A minibinder against a Spirochaetota 3-hydroxyacyl-[acyl-carrier-protein] dehydratase

The target dehydratase sequence: MAAFTDIETLLPHRKPFLFVDTIESYDDNGCVCTRKFTDEDFFFKGHFPEYPVVPGVILIETMAQGGGAALSLQKKFEEGSLFFLATVDKVKFRHQVRPGDTVRMEVTNLRATPHMVKQAGKAYVGETLCAEAEWMCLVGSADSAK

The starting binder, 68 residues long: SDYFEDGYSREELYAQARSMVEMFLAMGMSPDKIENAVEEWMGDDDKLTASEKYLFAKMLEILREKQQ

The two are predicted to dock like this:
């Protein structure tokens, strides 16, 4: 499977709130995606000035974006759909992620329909498991927003 | 009891159901479209826990009330 980097074609998200760099691989069961966090990321200025660390909620958002992007790449959603997090469950933050770290996210599709998605994810730096969660997204097309 | 085996209360699940309906409505989806989306999700209940079945049944209940 070829890596995919044109993430803006897959999601409505834009900088500064688009966090997925690459979809490394995907299949019916899930995906692998990556993000390199750098000291240019806006949240490090406040989280924390003396100890920059990726906020746990940003890791969850990044995994959800990766999972959604991979499903969009597989043509699972209407073009222009918005994605809202409805639930986040079973969250554990095990190790901090810092500027310079590349995070590999392994996302499993628990269930996906055109308007509702449930996924689980694990975020790694190297071999270290840093975070894990389950989430549900609601998906609606831009036409429905009006 | 008020709790399912996974620890969710009926009160929590009803509140979540209402929130999810309101999110779909905020996207501009009609109650009919939301109902179809929920029914599509529930169609394979082999993968749903008892609490999930309760959650989505309550979403349908809320949607039907809004259509009256």
């Amino acid at each position: 499977m070829a890596a995919f980097t044109d993430i803006e074609t897959l999601l409505p998200h834009r900088k500064p709130f688009l966090f997925v760099d690459t979809i490394e691989s995907y299949d019916d069961n899930g995906c692998v995606c990556t993000r390199k966090f750098t000291d240019e990321d806006f949240f490090f200025k406040g989280h924390f000035p003396e100890y920059p660390v990726v906020p746990g909620v940003i890791l969850i958002e990044t995994m959800a974006q990766g999972g959604g992007a991979a499903l969009s790449l597989q043509k699972k959603f209407e073009e222009g759909s918005l994605f809202f997090l409805a639930t986040v469950d079973k969250v554990k933050f095990r190790h901090q992620v810092r500027p310079g770290d590349t995070v590999r996210m392994e996302v499993t599709n628990l269930r996906a329909t055109p308007h509702m998605v449930k996924q689980a994810g694990k975020a790694y730096v190297g071999e270290t498991l840093c975070a894990e969660a389950e989430w549900m997204c609601l998906v609606g097309s831009a036409d429905s927003a009006k | 009891s008020d709790y399912f085996e996974d620890g969710y209360s009926r009160e929590e699940l009803y509140a979540q159901a209402r929130s999810m309906v309101e999110m779909f409505l905020a996207m501009g989806m009609s109650p009919d479209k939301i109902e179809n989306a929920v029914e599509e999700w529930m169609g394979d209940d082999d993968k749903l826990t008892a609490s999930e079945k309760y959650l989505f049944a309550k979403m349908l209940e809320i949607l039907r009330e809004k259509q009256q």

The site lay mostly on the target's strands, with hydrophobic Phe84, Ala86, Met116, Met136 and Leu138 alongside charged Asp89, Arg111 and Lys118, and His115 on a loop. The binder's first helix covered Phe84, Ala86 and Leu138, its second ran along the stretch from Arg111 to Lys118, and its third reached Met116 and Lys118. All structures and binding outcomes here came from prediction, and none was measured experimentally.

Trial 1. With M27L, G28E, K33H and D44E, predicted affinity decreased. The binder's Leu27 kept the methionine's contacts with target Phe84, Leu138 and Gly140 and added Leu82 and Val139, while binder Glu44 gained a salt bridge to target Arg111. The losses looked minor, chiefly binder Glu40 leaving target Pro114, so the contacts did not explain the decline. The starting sequence remained the working design.

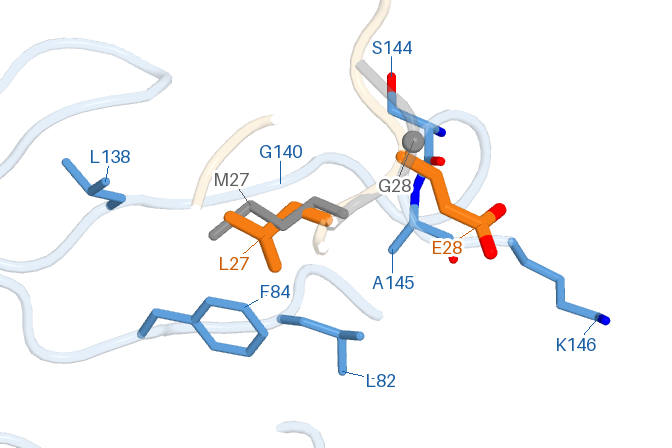
M27L and G28E near target Phe84, Leu138, Gly140 and Ser144, with old side chains in gray, new ones in orange and target residues in blue. Dashes in these pictures mark polar contacts in a single prediction; a bond that most other predictions lack is treated as absent in the text.

Trial 2. E40Y alone was strongly disfavored by the calculation and was dropped. The glutamate, on the binder's second helix, had rested against target Thr113 and Pro114; with tyrosine, the model could not place the binder reliably. Either the extra bulk or the lost negative charge may have been poorly tolerated in this sequence.

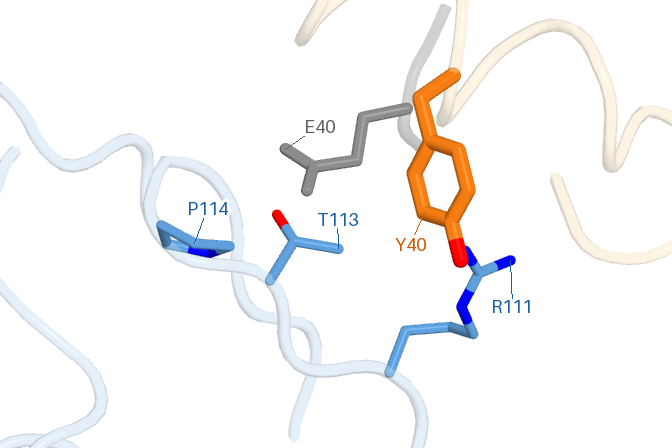
E40Y beside target Arg111, Thr113 and Pro114.

Trial 3. K47V was predicted to strengthen binding. Lys47, in the loop after the binder's second helix, had put a positive charge close to target Arg111, whereas the small, neutral valine only grazed it. Relief of that repulsion was the likely benefit, and the variant became the working design.

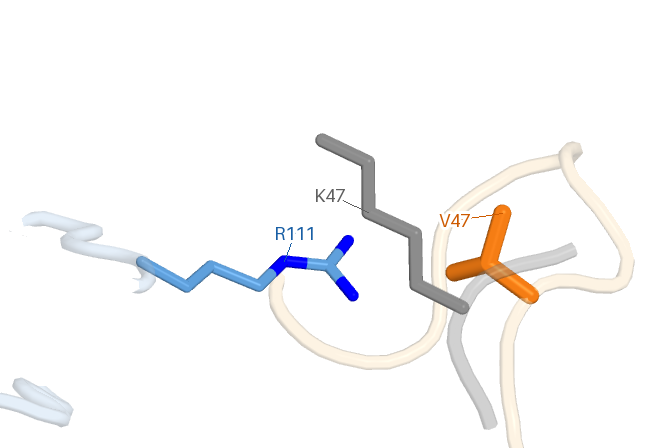
K47V next to target Arg111, with the earlier binder superposed on the variant's pose.

Trial 4. E12Q, K33E, M42A and A57E together underperformed badly in silico and were discarded. In the working design, binder Lys33 formed salt bridges with target Glu78 and Asp143. Glutamate lost both, and the hydrogen bonds from binder Gly28 and Ser30 to Asp143 also disappeared. Charge reversal beside two acids was the plausible cause, although it was not tested alone; the other three positions had little or no target contact.

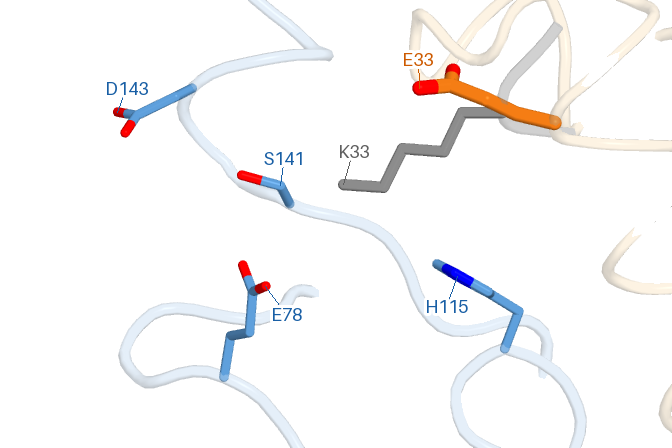
K33E with target Glu78, His115, Ser141 and Asp143.

Trial 5. W41F, G43A, D45P and L48F raised predicted affinity, and all four entered the working design. Binder Phe41 kept the tryptophan's backbone hydrogen bond to target Arg111 and its packing against Arg111, Thr113, Met116, Val117 and Lys118, losing only Met136. Where binder Leu48 had merely brushed Arg111, Phe48 lay against both Arg111 and Lys118, whose long, cationic side chains suit an aromatic ring. Binder Glu40 also gained a backbone hydrogen bond to Arg111, though binder Met27 and Gly28 lost theirs to target Ala142 and Asp143. Ala43 and Pro45 may have steadied the binder's helix and loop, but the credit could not be divided.

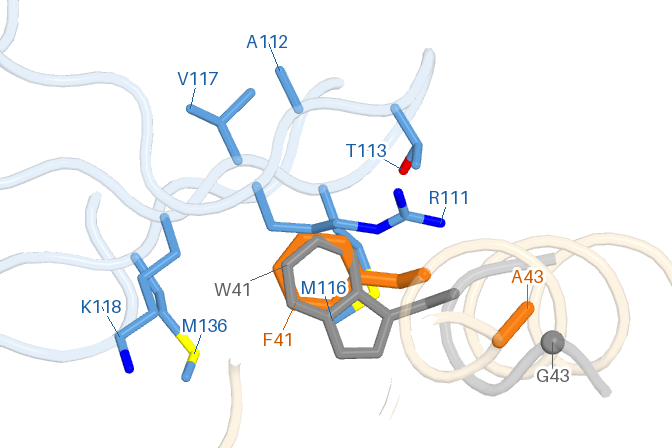
W41F and G43A against target Arg111, Thr113, Met116, Lys118 and Met136.

Trial 6. F48Y made the binder less likely to bind, by the model. Tyrosine still lay against target Arg111 but no longer against Lys118. Binder Phe41 lost Lys118 too, and binder Glu52 came away from target Met136. The added hydroxyl apparently disturbed the fit around the lysine, and Phe48 was retained.

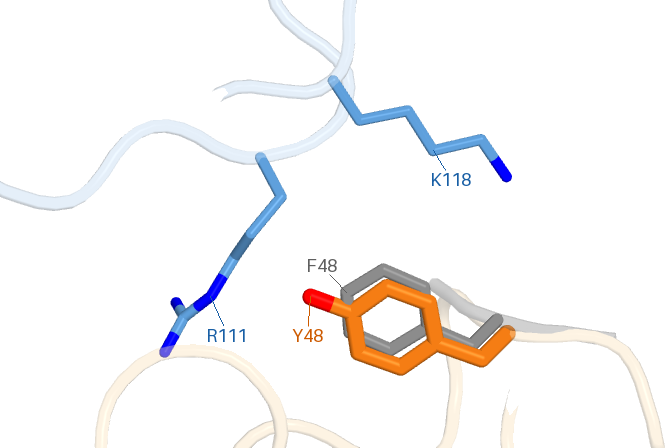
F48Y beside target Arg111 and Lys118.

Trial 7. For M20S, E40R, F41M and E52K, predicted affinity fell sharply, and no dependable complex emerged. Serine shortened the binder side chain that had covered target Ala86 and Leu138, and methionine replaced the widely contacting ring at position 41. The two charge reversals put positive residues where the binder had met target Arg111 and Lys118, at the cost of Glu52's salt bridge partner charge. Any of these could have been damaging, and none was kept.

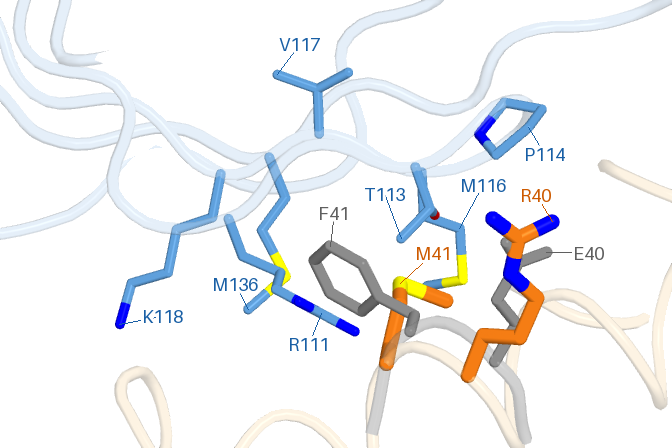
F41M and E40R near target Arg111, Thr113 and Met116, with the variant superposed on the earlier design's pose.

Trial 8. E11R, E39I, V47L and Q67K left predicted affinity essentially unchanged. Binder Leu47 rested on target Arg111, as valine did in the working design, suggesting some latitude among aliphatic side chains there. The other three positions had no persistent target contact before or after. The working design stayed as it was.

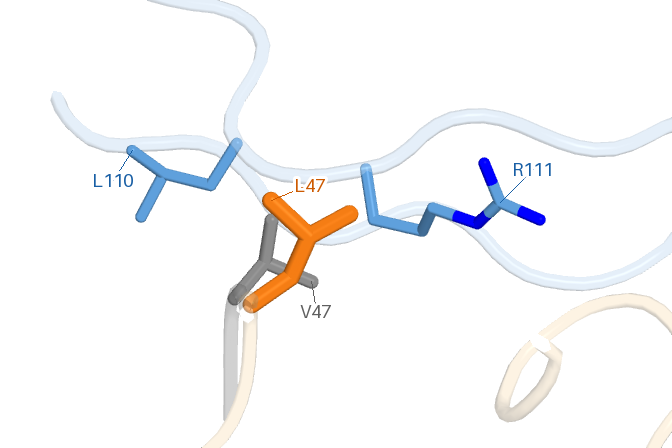
V47L alongside target Leu110 and Arg111.

Trial 9. The calculation heavily disfavored M20A, D44E, F48Q and E52I, which gave no trustworthy placement and were set aside. Alanine removed most of the binder side chain lying on target Ala86 and Leu138, and Glu44 lengthened an acid that had rested on target Arg111. Glutamine took away the ring against Arg111 and Lys118, and isoleucine could not form the salt bridge to Lys118. The damage may well have been cumulative.

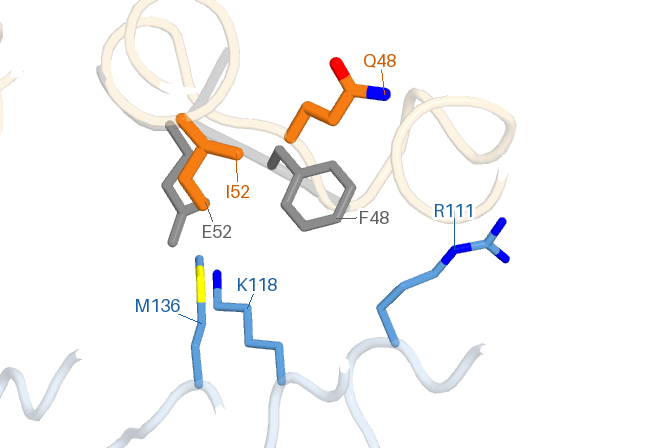
E52I and F48Q near target Arg111, Lys118 and Met136, with the variant superposed on the earlier design's pose.

Trial 10. Q16M, A37G, V47I and F48Y were predicted to weaken binding. On the binder's first helix, Met16 lost the glutamine's hydrogen bond to the backbone of target Ala86; on the second, Gly37 gave up alanine's contact with target His115. Binder Ile47 still met target Arg111, but Tyr48 only skimmed Arg111 and Lys118, echoing trial 6. New backbone hydrogen bonds to target Ala142 and Asp143 evidently did not compensate, and the set was rejected.

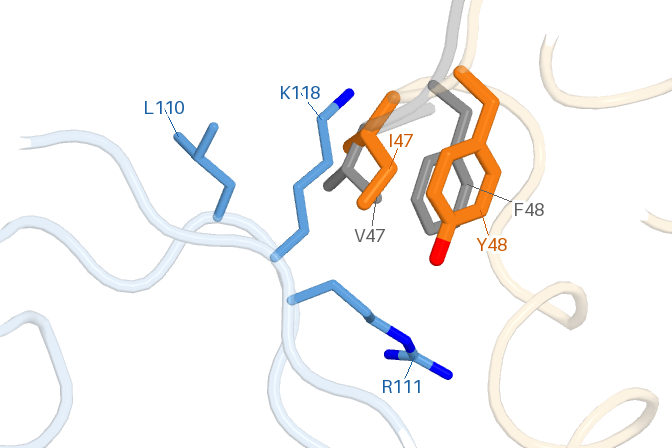
V47I and F48Y with target Leu110, Arg111 and Lys118.

Trial 11. Q16K, M23E, G28A and E40Y performed about as well in silico as the working design, which they did not replace. Binder Lys16 preserved the hydrogen bond to the backbone of target Ala86, and Glu23 still lay on target Phe84 and Leu138, though no longer on Ala86. Binder Ala28 settled against target Ser144. Tyr40 kept the backbone hydrogen bond to target Arg111 and contacted Thr113 and Pro114. The large penalty in trial 2 therefore seemed to depend on the rest of the binder, rather than on a simple lack of room.

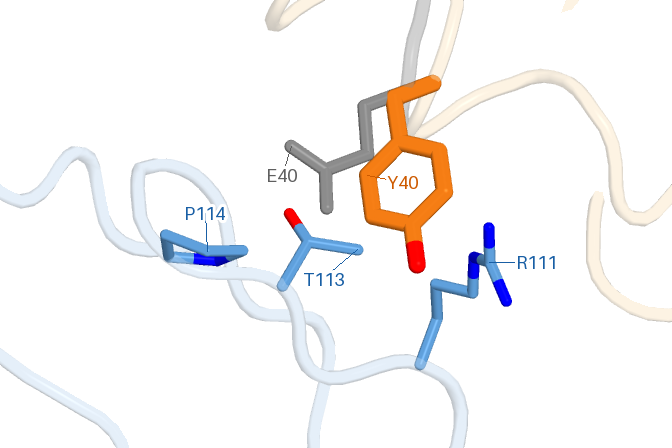
E40Y with target Arg111, Thr113 and Pro114.

Trial 12. L25E, N36A, M42A and K58M were favored by the calculation and carried into the working design. None of these binder positions touched the target consistently before or after, and binder Glu52 actually lost its contact with target Met136. The interface thus offered no explanation. An effect on the binder's own fold was possible, since alanine favors helices.

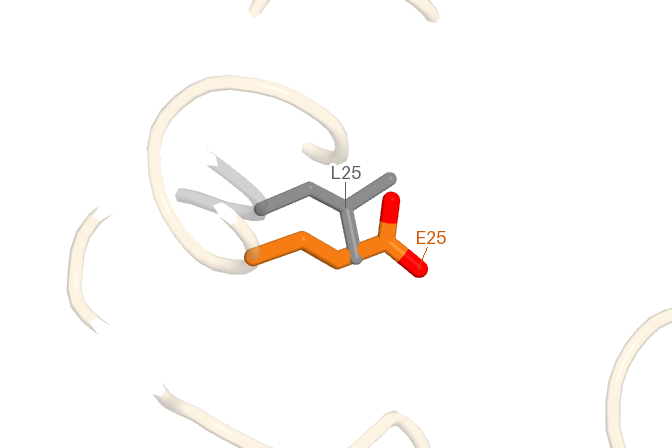
L25E on the binder, with no target residue near enough to be drawn.

Trial 13. With E25R, A37Q, F48Y and E52F, the binder was far less likely to bind, by the model, and had no reliable docked position. Position 25 had been clear of the target, but glutamine may have crowded target His115, where the small Ala37 had fitted. Binder Phe52 could not pair with target Lys118 as glutamate had, and Tyr48 had already been disfavored alone. The working design was left intact.

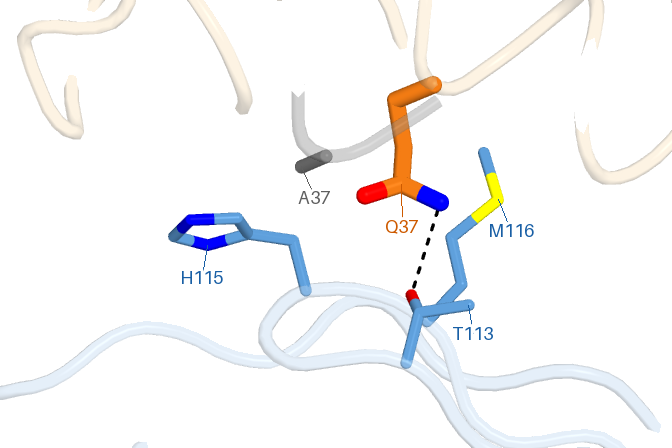
A37Q near target Thr113, His115 and Met116.

Trial 14. M20I, F24Y, E39A and F48L produced a large drop in predicted affinity and were not adopted. Binder Ile20 held target Leu138 but lost Ala86, and Tyr24 traded packing on target His115 for a hydrogen bond to its backbone. Binder Leu48 lost the ring's contacts with target Arg111 and Lys118, while position 39 stayed off the interface. Thinner packing at several places probably outweighed the new hydrogen bond.

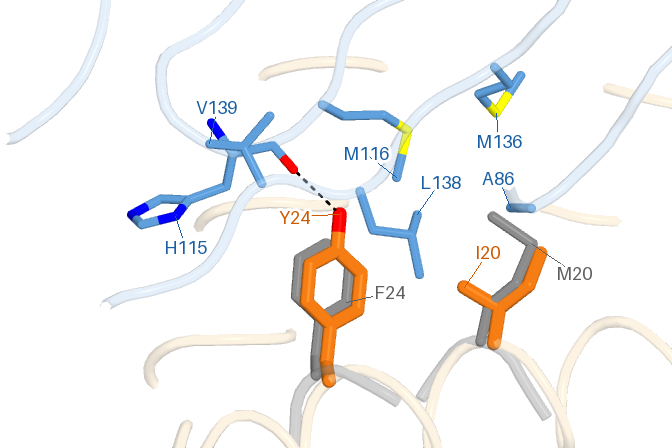
F24Y and M20I near target Ala86, His115, Met116 and Leu138.

Trial 15. M23Y, E25K, F41E and F56T were predicted to weaken binding severely, leaving the complex undefined, and were discarded. The leading suspect was binder Glu41, which put a charge where a ring had lain on target Met116, Val117 and Met136. Threonine also removed the binder's Phe56 ring from Met136, and Tyr23 added bulk by target Phe84 and Leu138. Their separate effects were unresolved.

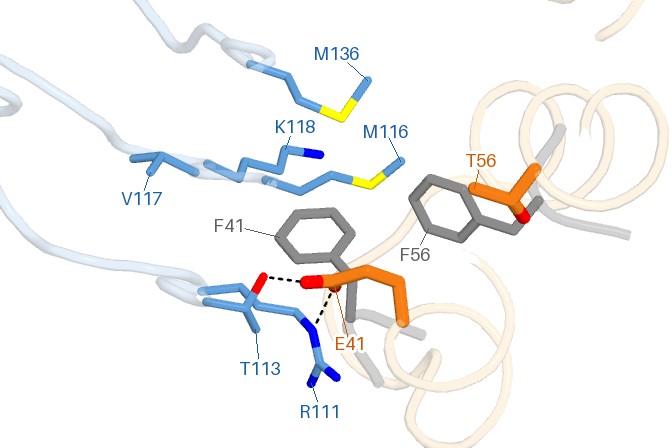
F41E and F56T among target Arg111, Met116, Val117, Lys118 and Met136.

Trial 16. M23L, A26Y, V38Y and V47Y underperformed by a wide margin in silico, again without a credible pose. Binder Val47 had rested on target Arg111 and made a backbone hydrogen bond to Lys118, while Met23 had covered target Phe84 and Leu138. Positions 26 and 38 had little or no target contact. Three tyrosines in place of small residues could have crowded the interface or the binder's own core, and the variant was dropped.

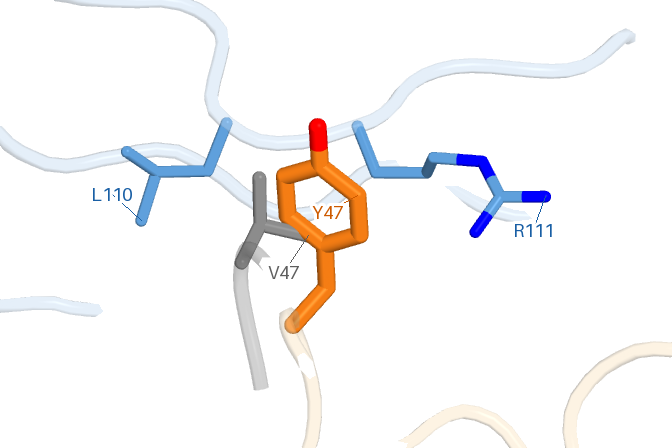
V47Y beside target Leu110 and Arg111.

Trial 17. E5A made no appreciable difference to predicted affinity and was not kept. This loop position near the binder's N-terminus had no lasting target contact with either side chain, although binder Met27 picked up target Val139.

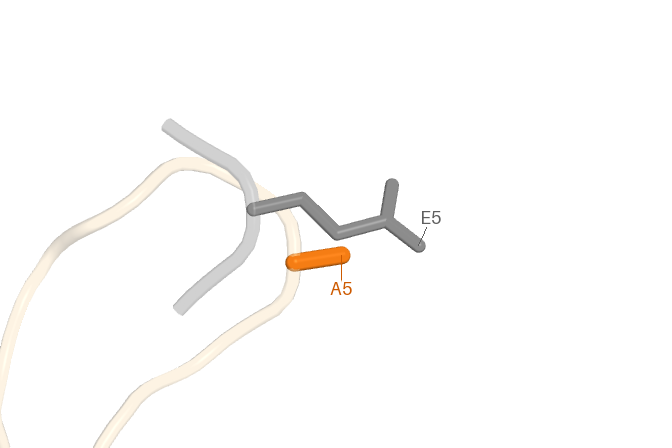
E5A on the binder, with no target residue within drawing range.

The best design overall came from trial 12 and combined L25E, N36A, W41F, M42A, G43A, D45P, K47V, L48F and K58M. It far outperformed the start in silico, and its interface was modelled with confidence.

The final sequence: SDYFEDGYSREELYAQARSMVEMFEAMGMSPDKIEAAVEEFAADPDVFTASEKYLFAMMLEILREKQQ

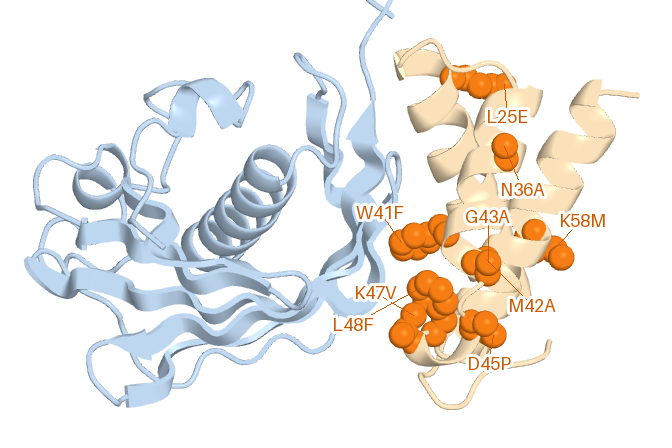
The whole final complex, with the target in pale blue, the binder in pale orange and side chains that differ from the start as orange spheres.

The predictions favored a binder that met target Arg111 and Lys118 with a neutral aliphatic residue at position 47, phenylalanine at 48 and an aromatic ring at 41, which also reached Met116, Val117 and Met136. Single mutations supported valine over lysine at 47 and phenylalanine over tyrosine at 48. Binder Glu52 supplied a salt bridge to Lys118, and Met20, Met23, Phe24 and Met27 covered the hydrophobic surface around target Leu138. Hydrogen bonds from binder Tyr8 to target Asp89 and from Gln16 to the Ala86 backbone completed the interface, with small Ala37 against target His115 and Phe56 against Met136.

On the weaker evidence of combined mutations, the predictions argued against replacing binder Met20 or Glu52, removing the ring at 41, putting an acid at 33 near target Glu78 and Asp143, or crowding positions 37 and 47. Above all, they favored keeping the binder's positive charge away from target Arg111 and offering that arginine nonpolar surface.